A methionine lies in the middle of this site on a Fic family protein, its greasy side chain flanked by arginines. Hydrophobic patches extend to either side, and an 80-residue helical minibinder reaches across them.

Target: MINPFKTTKPADVETELDALLEKFQNKGVLSFEDIVEFHVCFERIHPFGDGNGRTGRMILFKQCLQNSHIPFVLLDRDRAFYLRGLKEWDFERNYLIDTLLTQQDIYASVCEQFDIFKDFGQKELSKNKIVDKND

Starting binder: SDKEIKKFLKLLLTDEDIKEFKKVAKKLAGIPPGNKIADEIKESLLSKYDFISKILDDDEDDDDKEIKKALKKIKKKKKQ

The predicted pose of the binder on its target:
Amino acid sequence: MINPFKTTKPADVETELDALLEKFQNKGVLSFEDIVEFHVCFERIHPFGDGNGRTGRMILFKQCLQNSHIPFVLLDRDRAFYLRGLKEWDFERNYLIDTLLTQQDIYASVCEQFDIFKDFGQKELSKNKIVDKND
Amino acid sequence: SDKEIKKFLKLLLTDEDIKEFKKVAKKLAGIPPGNKIADEIKESLLSKYDFISKILDDDEDDDDKEIKKALKKIKKKKKQ
Repeated sequence: MINPFKTTKPADVETELDALLEKFQNKGVLSFEDIVEFHVCFERIHPFGDGNGRTGRMILFKQCLQNSHIPFVLLDRDRAFYLRGLKEWDFERNYLIDTLLTQQDIYASVCEQFDIFKDFGQKELSKNKIVDKND
Repeated sequence: SDKEIKKFLKLLLTDEDIKEFKKVAKKLAGIPPGNKIADEIKESLLSKYDFISKILDDDEDDDDKEIKKALKKIKKKKKQ
């Protein structure tokens, strides 16, 4: 099995990647679910011959930082849950989201222990909420 | 290919994004070894930074050397 997930045909990759970028560029501040959705779509497009996982998870890390969410990395022990979460995204989004929230909690705990969060004027531990002011 | 990844990364990652990754990687590189979960996080993020740096073919400074040194120590320990 070359790839357990459906991936974009090579001829369609550029078009789908451009559409993905435009969709999220227009949203303003991205929620955590938005960032995870971007990641799932990117991995399904699978635009490179190699490095898609590292590239996709790197972008996920950057998008968390840009949108005031605590970032994270994928621990080896949780790789199976992550891969299942990607597979089941269309049917049960919360499986992947909960898996990644756990990674985020672990990352935050390590950063707190070693005082890595000290960025100017921000407390990163509470950045997972999105302020909804549609009133 | 690395060329395709480089083109894509330049579309998504600003110079500021790369500086921020480097800042976090440098802070993680300073964590003493011995905490198993912290060591795994260090390896993951330092490897991602090293990957970006190699793909973008940027000039290496003293901070980059420190990050690579810390990454090599983590990988050497895992082989044992």

Every structure and outcome here is a computer prediction, with no experiment to confirm it. Mutations are always in the binder, and each mutant is built from and compared with the working design, the best so far.

The first mutant combines E4M, F8L, L13M and K78R. Binder Glu4 rests on target Phe48, Phe8 fills the surrounding hydrophobic patch, Leu13 meets target Lys62, and Lys78 grazes target Asp76. The predicted effect on binding is neutral. Leu8 reaches less of the patch while Arg78 forms a salt bridge with Asp76, so a loss and a gain may cancel.

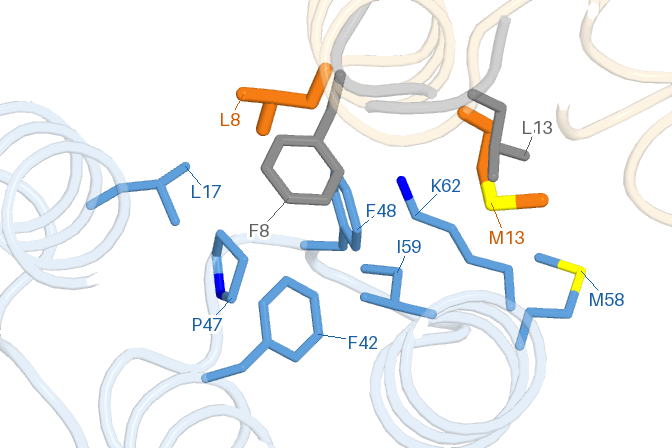
F8L and L13M near target Phe48 and Lys62, with old side chains gray, new ones orange and target residues blue. Throughout, dashed lines are the polar contacts of just the one model drawn; the text counts only contacts that most of the models share.

Next come E4R, beside target Phe48, and L45E, where leucine lies against target Phe61 and Val73. In terms of predicted binding, this is neither gain nor loss. Arg4 hydrogen-bonds to the target's Pro47 backbone. Glu45 keeps leucine's contacts and bonds to target Tyr107, perhaps offsetting the cost of burying a charge.

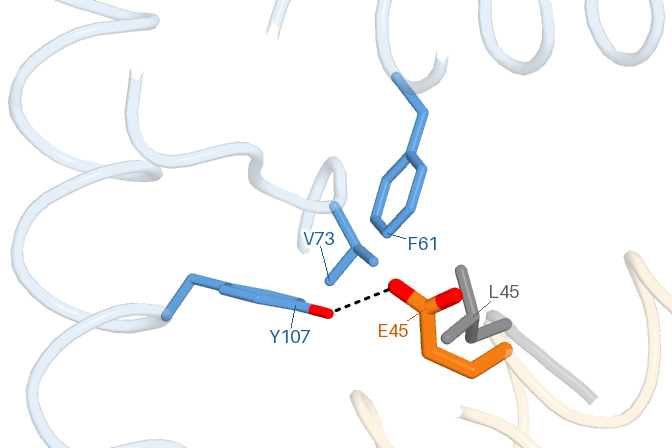
L45E with target Phe61, Val73 and Tyr107.

E4L, K23N, F51N and I52F arrive together. Binder Phe51 and Ile52 cover the target's central Met58, while Lys23 has no regular partner. Modelled in complex, this mutant seems a far weaker binder. Asn51 leaves the surface, Leu4 only grazes it, and Phe52 stays on Met58, where its bulk may fit poorly.

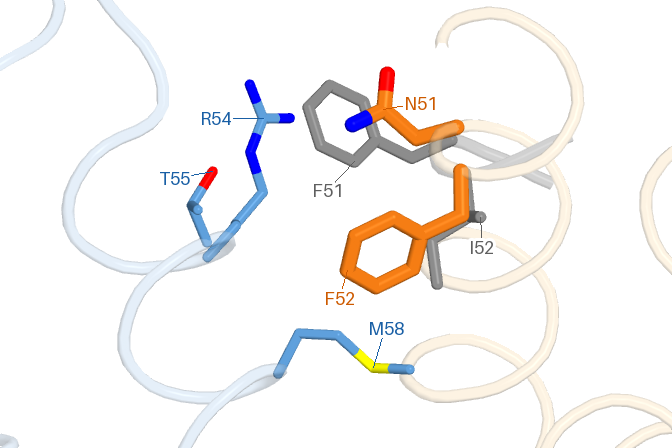
F51N and I52F with target Arg54, Thr55 and Met58.

F51E and I52L change the same pair over target Met58, where Phe51 also touches target Arg54. The computed effect is negative. Glu51 makes a salt bridge with Arg54 but leaves Met58, which Leu52 still touches. The charge pair apparently cannot make up for the altered packing.

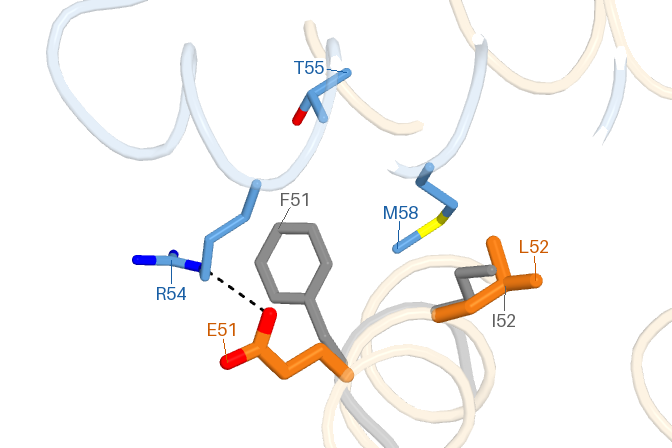
F51E and I52L with target Arg54 and Met58.

L28F replaces a leucine touching target Ile116, and K48F a lysine lying against target Arg57 and Met58. For predicted binding, the pair is an improvement, and both mutations enter the working design. Phe28 now also reaches target Tyr107 and Cys111, while the binder's new Phe48 keeps lysine's contacts without putting a positive charge beside an arginine. Either change could account for the gain.

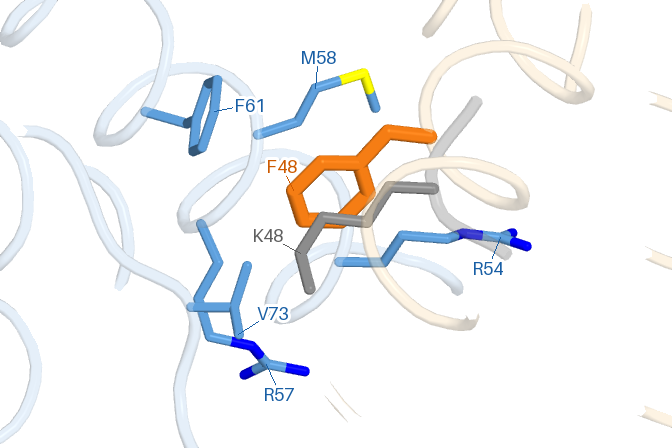
K48F with target Arg54, Arg57 and Met58.

I5T alters a contact with target Phe48, and E40F replaces a glutamate that touches target Leu75 and hydrogen-bonds to the backbone of neighboring Asp76. The modelled mutant looks a much weaker binder. Both new residues keep their partners, but phenylalanine cannot make that bond, and threonine offers less hydrophobic surface. Both losses may matter.

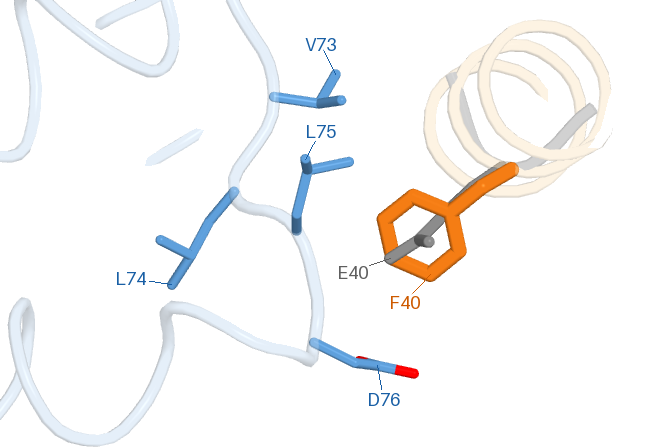
E40F with target Leu75 and Asp76.

K23Y changes a lysine brushing target Phe120, and F48D removes the binder's ring from target Arg57 and Met58. The expected effect is neutral. Tyr23 stays peripheral, and Asp48 forms a salt bridge with Arg57. That arginine seems to accept either an opposite charge or a ring.

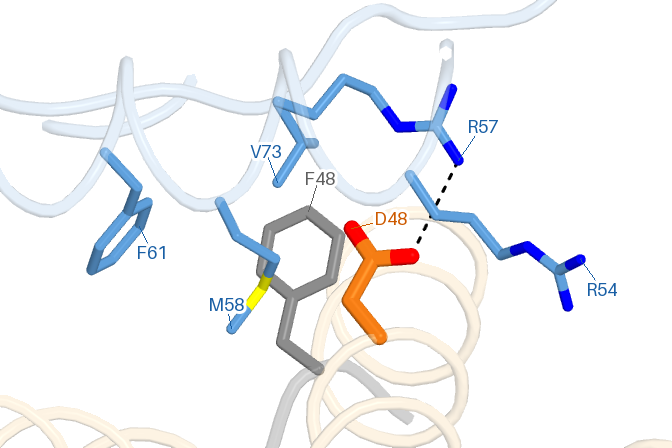
F48D with target Arg57 and Met58.

F8Y, L13H, D17R and L45Y span the interface. Binder Phe8 and Leu45 occupy hydrophobic patches, Leu13 and Asp17 touch target Lys62, and Asp17 hydrogen-bonds to target Gln66. In predicted binding, this is a large step backward. Tyr8 and Tyr45 gain hydrogen bonds to target Asp18 and Tyr107, but Arg17 loses the Gln66 bond and brings positive charge to Lys62. That repulsion is one plausible cause among several.

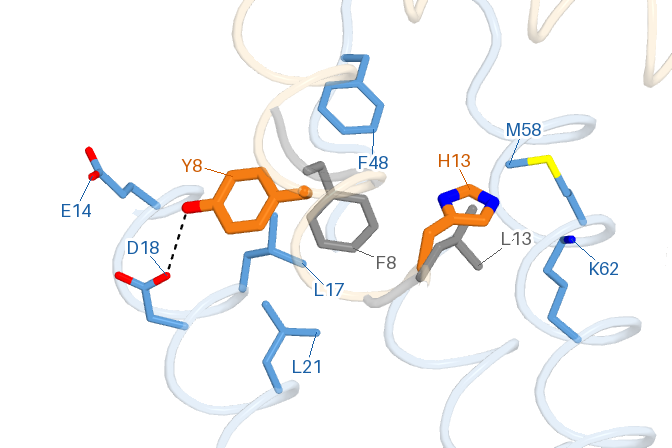
F8Y and L13H with target Asp18, Met58 and Lys62.

Another mutant carries E4K, L9Q, F21A and V24A. Binder Glu4 touches target Phe48, Leu9 touches target Ile59, and Phe21 leans on target Phe61, which Val24 grazes. In the model, it appears to bind more weakly. Lys4 pairs with target Glu14, Gln9 shifts to target Phe48, and Ala21 meets only target Met58. Trading away hydrophobic bulk probably outweighs the new salt bridge.

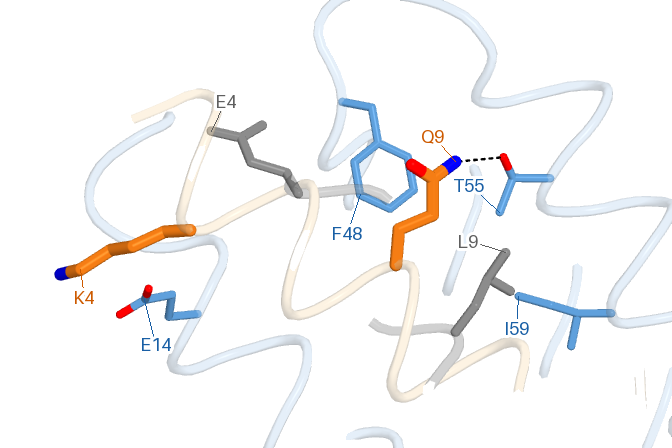
L9Q and E4K with target Glu14, Phe48 and Ile59.

L9A, F21S, I41G and I52A replace side chains on target Ile59, Phe61, Val73 and Met58, respectively. The predicted effect is strongly negative. The binder cannot be placed reliably, so there are no new contacts to read. Stripping this much hydrophobic surface may undermine both interface and fold, especially with glycine in a helix.

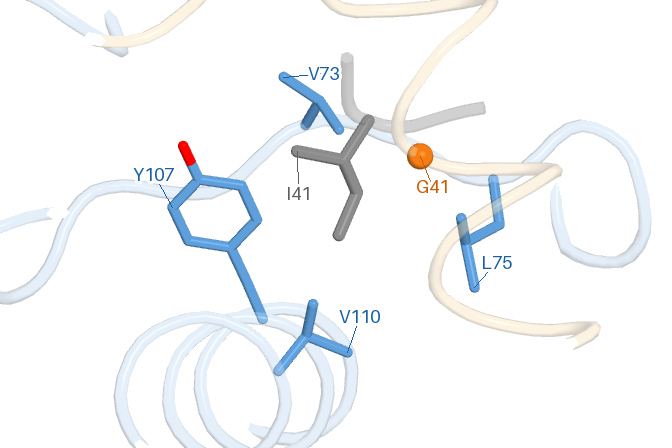
I41G with target Val73, Tyr107 and Val110.

E4F and F48W change the glutamate on target Phe48 and the binder's ring on target Arg57 and Met58. Computed binding is neither better nor worse. Phe4 moves to target Glu14 and Leu17, and Trp48 spreads onto target Arg54, Phe61 and Val73. The contacts do not explain why the wider footprint earns nothing.

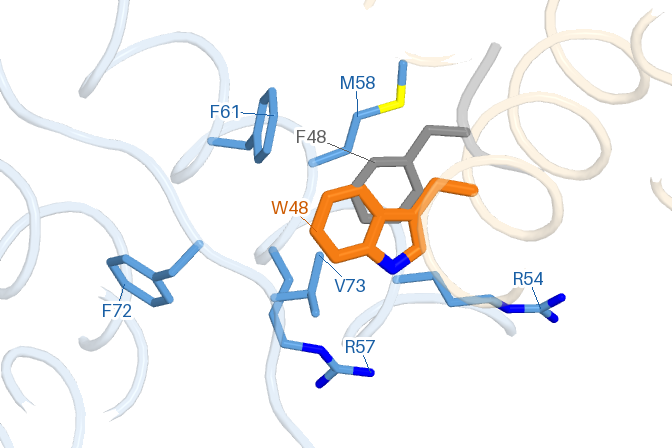
F48W with target Arg57, Met58, Phe61 and Val73.

I5F, F28Q, E40Q and L45R alter residues that meet target Phe48, Tyr107, Asp76 and Phe61, in that order. Modelled with the target, this seems a far weaker binder, and no trustworthy arrangement emerges. Polar side chains at the hydrophobic positions 28 and 45 are reasonable suspects, though neither is tested alone.

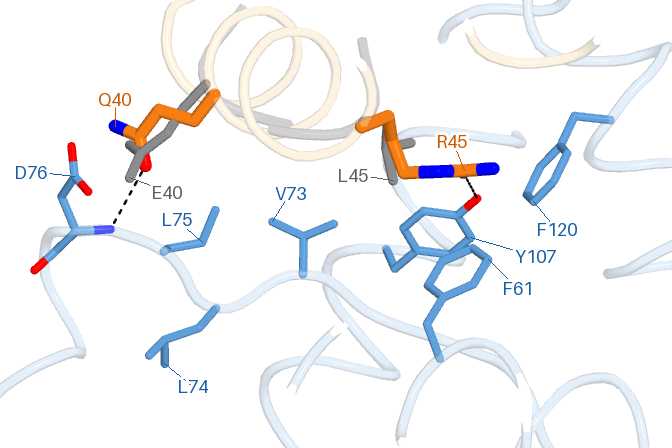
E40Q and L45R with target Phe61, Asp76 and Tyr107.

E20V changes a glutamate skimming target Leu65, and F51Y the ring on target Arg54 and Met58. The modelled effect is neutral. Both replacements keep the same contacts, which suggests that the surface has room for tyrosine's hydroxyl.

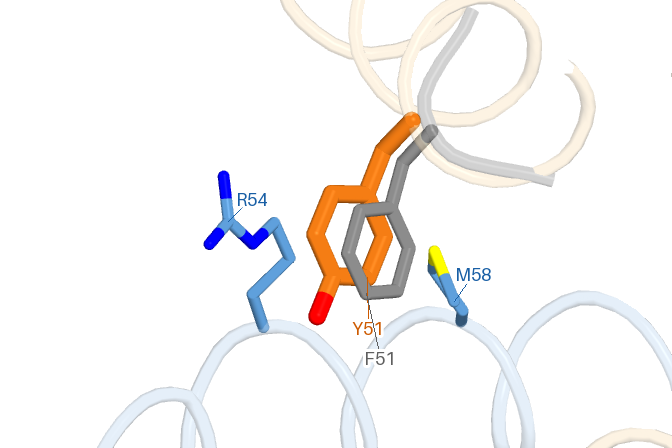
F51Y with target Arg54 and Met58.

L12T comes with F51S at that same ring. Binder Leu12 touches target Leu21 and Ile59, and its backbone hydrogen-bonds to target Lys62. Predicted binding neither rises nor falls. Thr12 keeps only the backbone bond, Ser51 hydrogen-bonds to target Arg54, and binder Asp17 gains a salt bridge with Lys62. These polar contacts may compensate for lost packing.

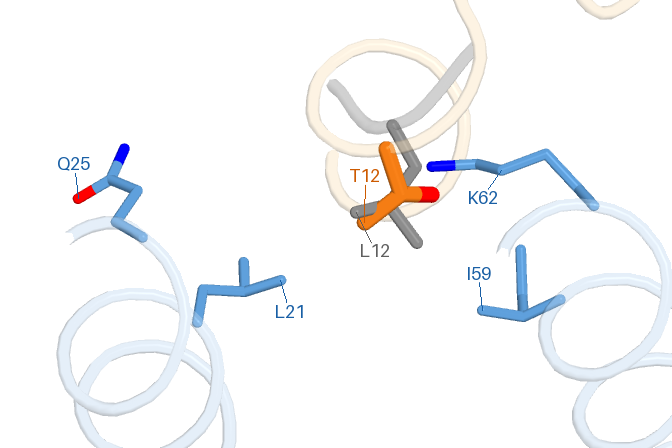
L12T with target Leu21, Ile59 and Lys62.

L12V, E20K and F51Y revisit the contacts with target Leu21, Leu65 and Met58, joined by K78M at a position with no steady partner. The modelled mutant is seemingly a stronger binder, and all four mutations join the working design. Val12 keeps Leu21 and the backbone bond, Lys20 settles on Leu65, Tyr51 covers Met58, and Met78 stays free. Binder Asp17 again pairs with target Lys62. Valine may permit that salt bridge while preserving some packing, but no single mutation can be credited.

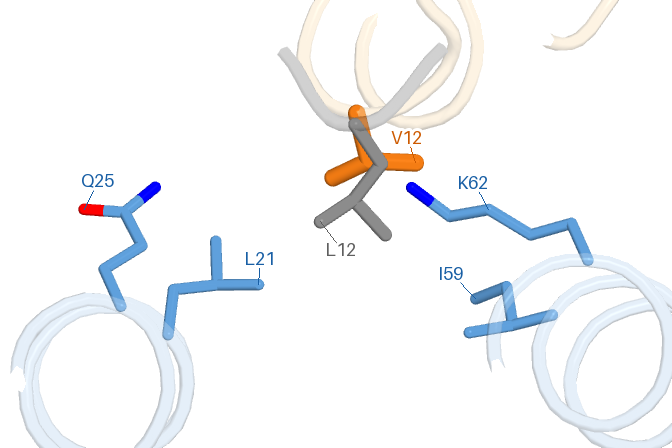
L12V with target Leu21, Ile59 and Lys62.

E4R returns beside target Phe48, now with L45F at the leucine on target Phe61 and Val73. The predicted effect is negative. Arg4 again bonds to the target's Pro47 backbone and Phe45 keeps leucine's partners, but binder Asp17, Lys20 and Phe28 each lose a contact. Since E4R is tolerated in an earlier mutant, the larger ring may be nudging the neighboring helix.

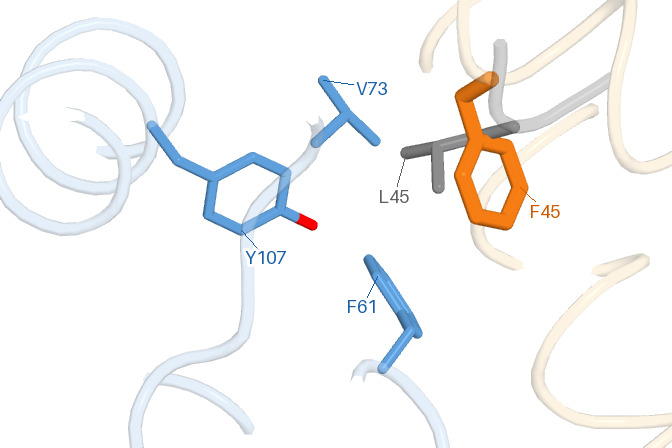
L45F with target Phe61, Val73 and Tyr107.

F28Y modifies the ring on target Tyr107, Cys111 and Ile116, and E40N the glutamate bonded to the target's Asp76 backbone. In expected binding, this is level with the working design, which stays unchanged. Tyr28 exchanges Cys111 for target Val110, and Asn40 retains the hydrogen bond, suggesting that the bond matters more than the charge.

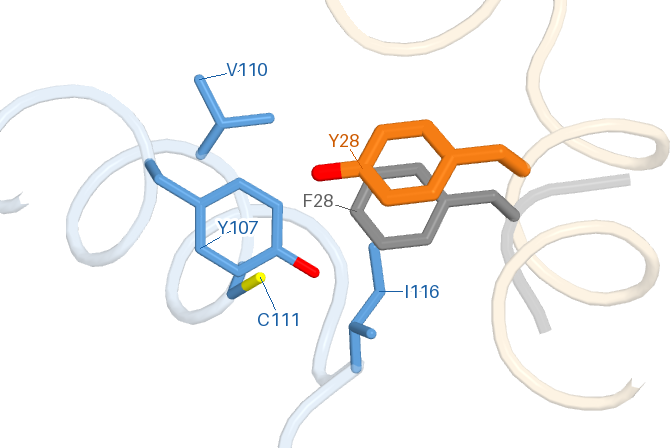
F28Y with target Tyr107, Val110, Cys111 and Ile116.

The best design overall carries L12V, E20K, L28F, K48F, F51Y and K78M. It is predicted to bind far better than the start, with a confidently modelled interface.

Final binder: SDKEIKKFLKLVLTDEDIKKFKKVAKKFAGIPPGNKIADEIKESLLSFYDYISKILDDDEDDDDKEIKKALKKIKKKMKQ

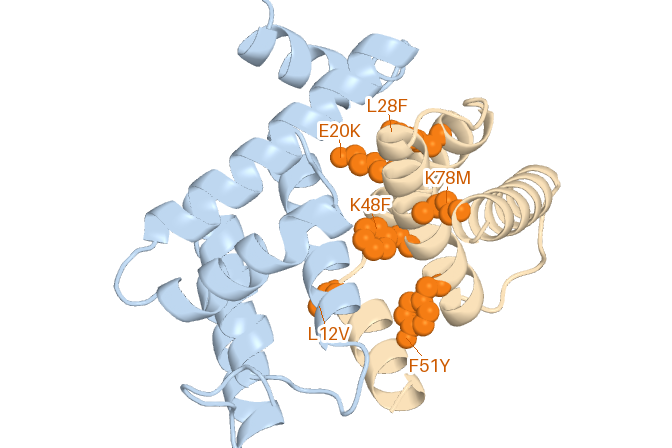
The final complex, with the target pale blue, the binder pale orange and the changed side chains as orange spheres.

The predictions favor a long hydrophobic face on the binder. Ile5 and Phe8 cover the patch around target Phe48, Phe21 and Ile52 meet target Met58, and Ile41 and Leu45 sit on target Val73. An aromatic ring suits position 28, between target Tyr107 and Ile116. Position 48 accepts a ring or an acid beside target Arg57, while positions 4 and 51 tolerate varied side chains in some combinations.

The favored polar contacts are binder Asp17 with target Lys62 and Gln66, the backbone of a compact residue 12 with that same lysine, and a side chain at 40 that can hydrogen-bond to the target's backbone. Although every mutant mixes several changes, the predictions argue against shrinking several hydrophobic residues at once, replacing Ile52, putting a ring or arginine at 45, and placing positive charge at 17 or 48, where the target already supplies its own.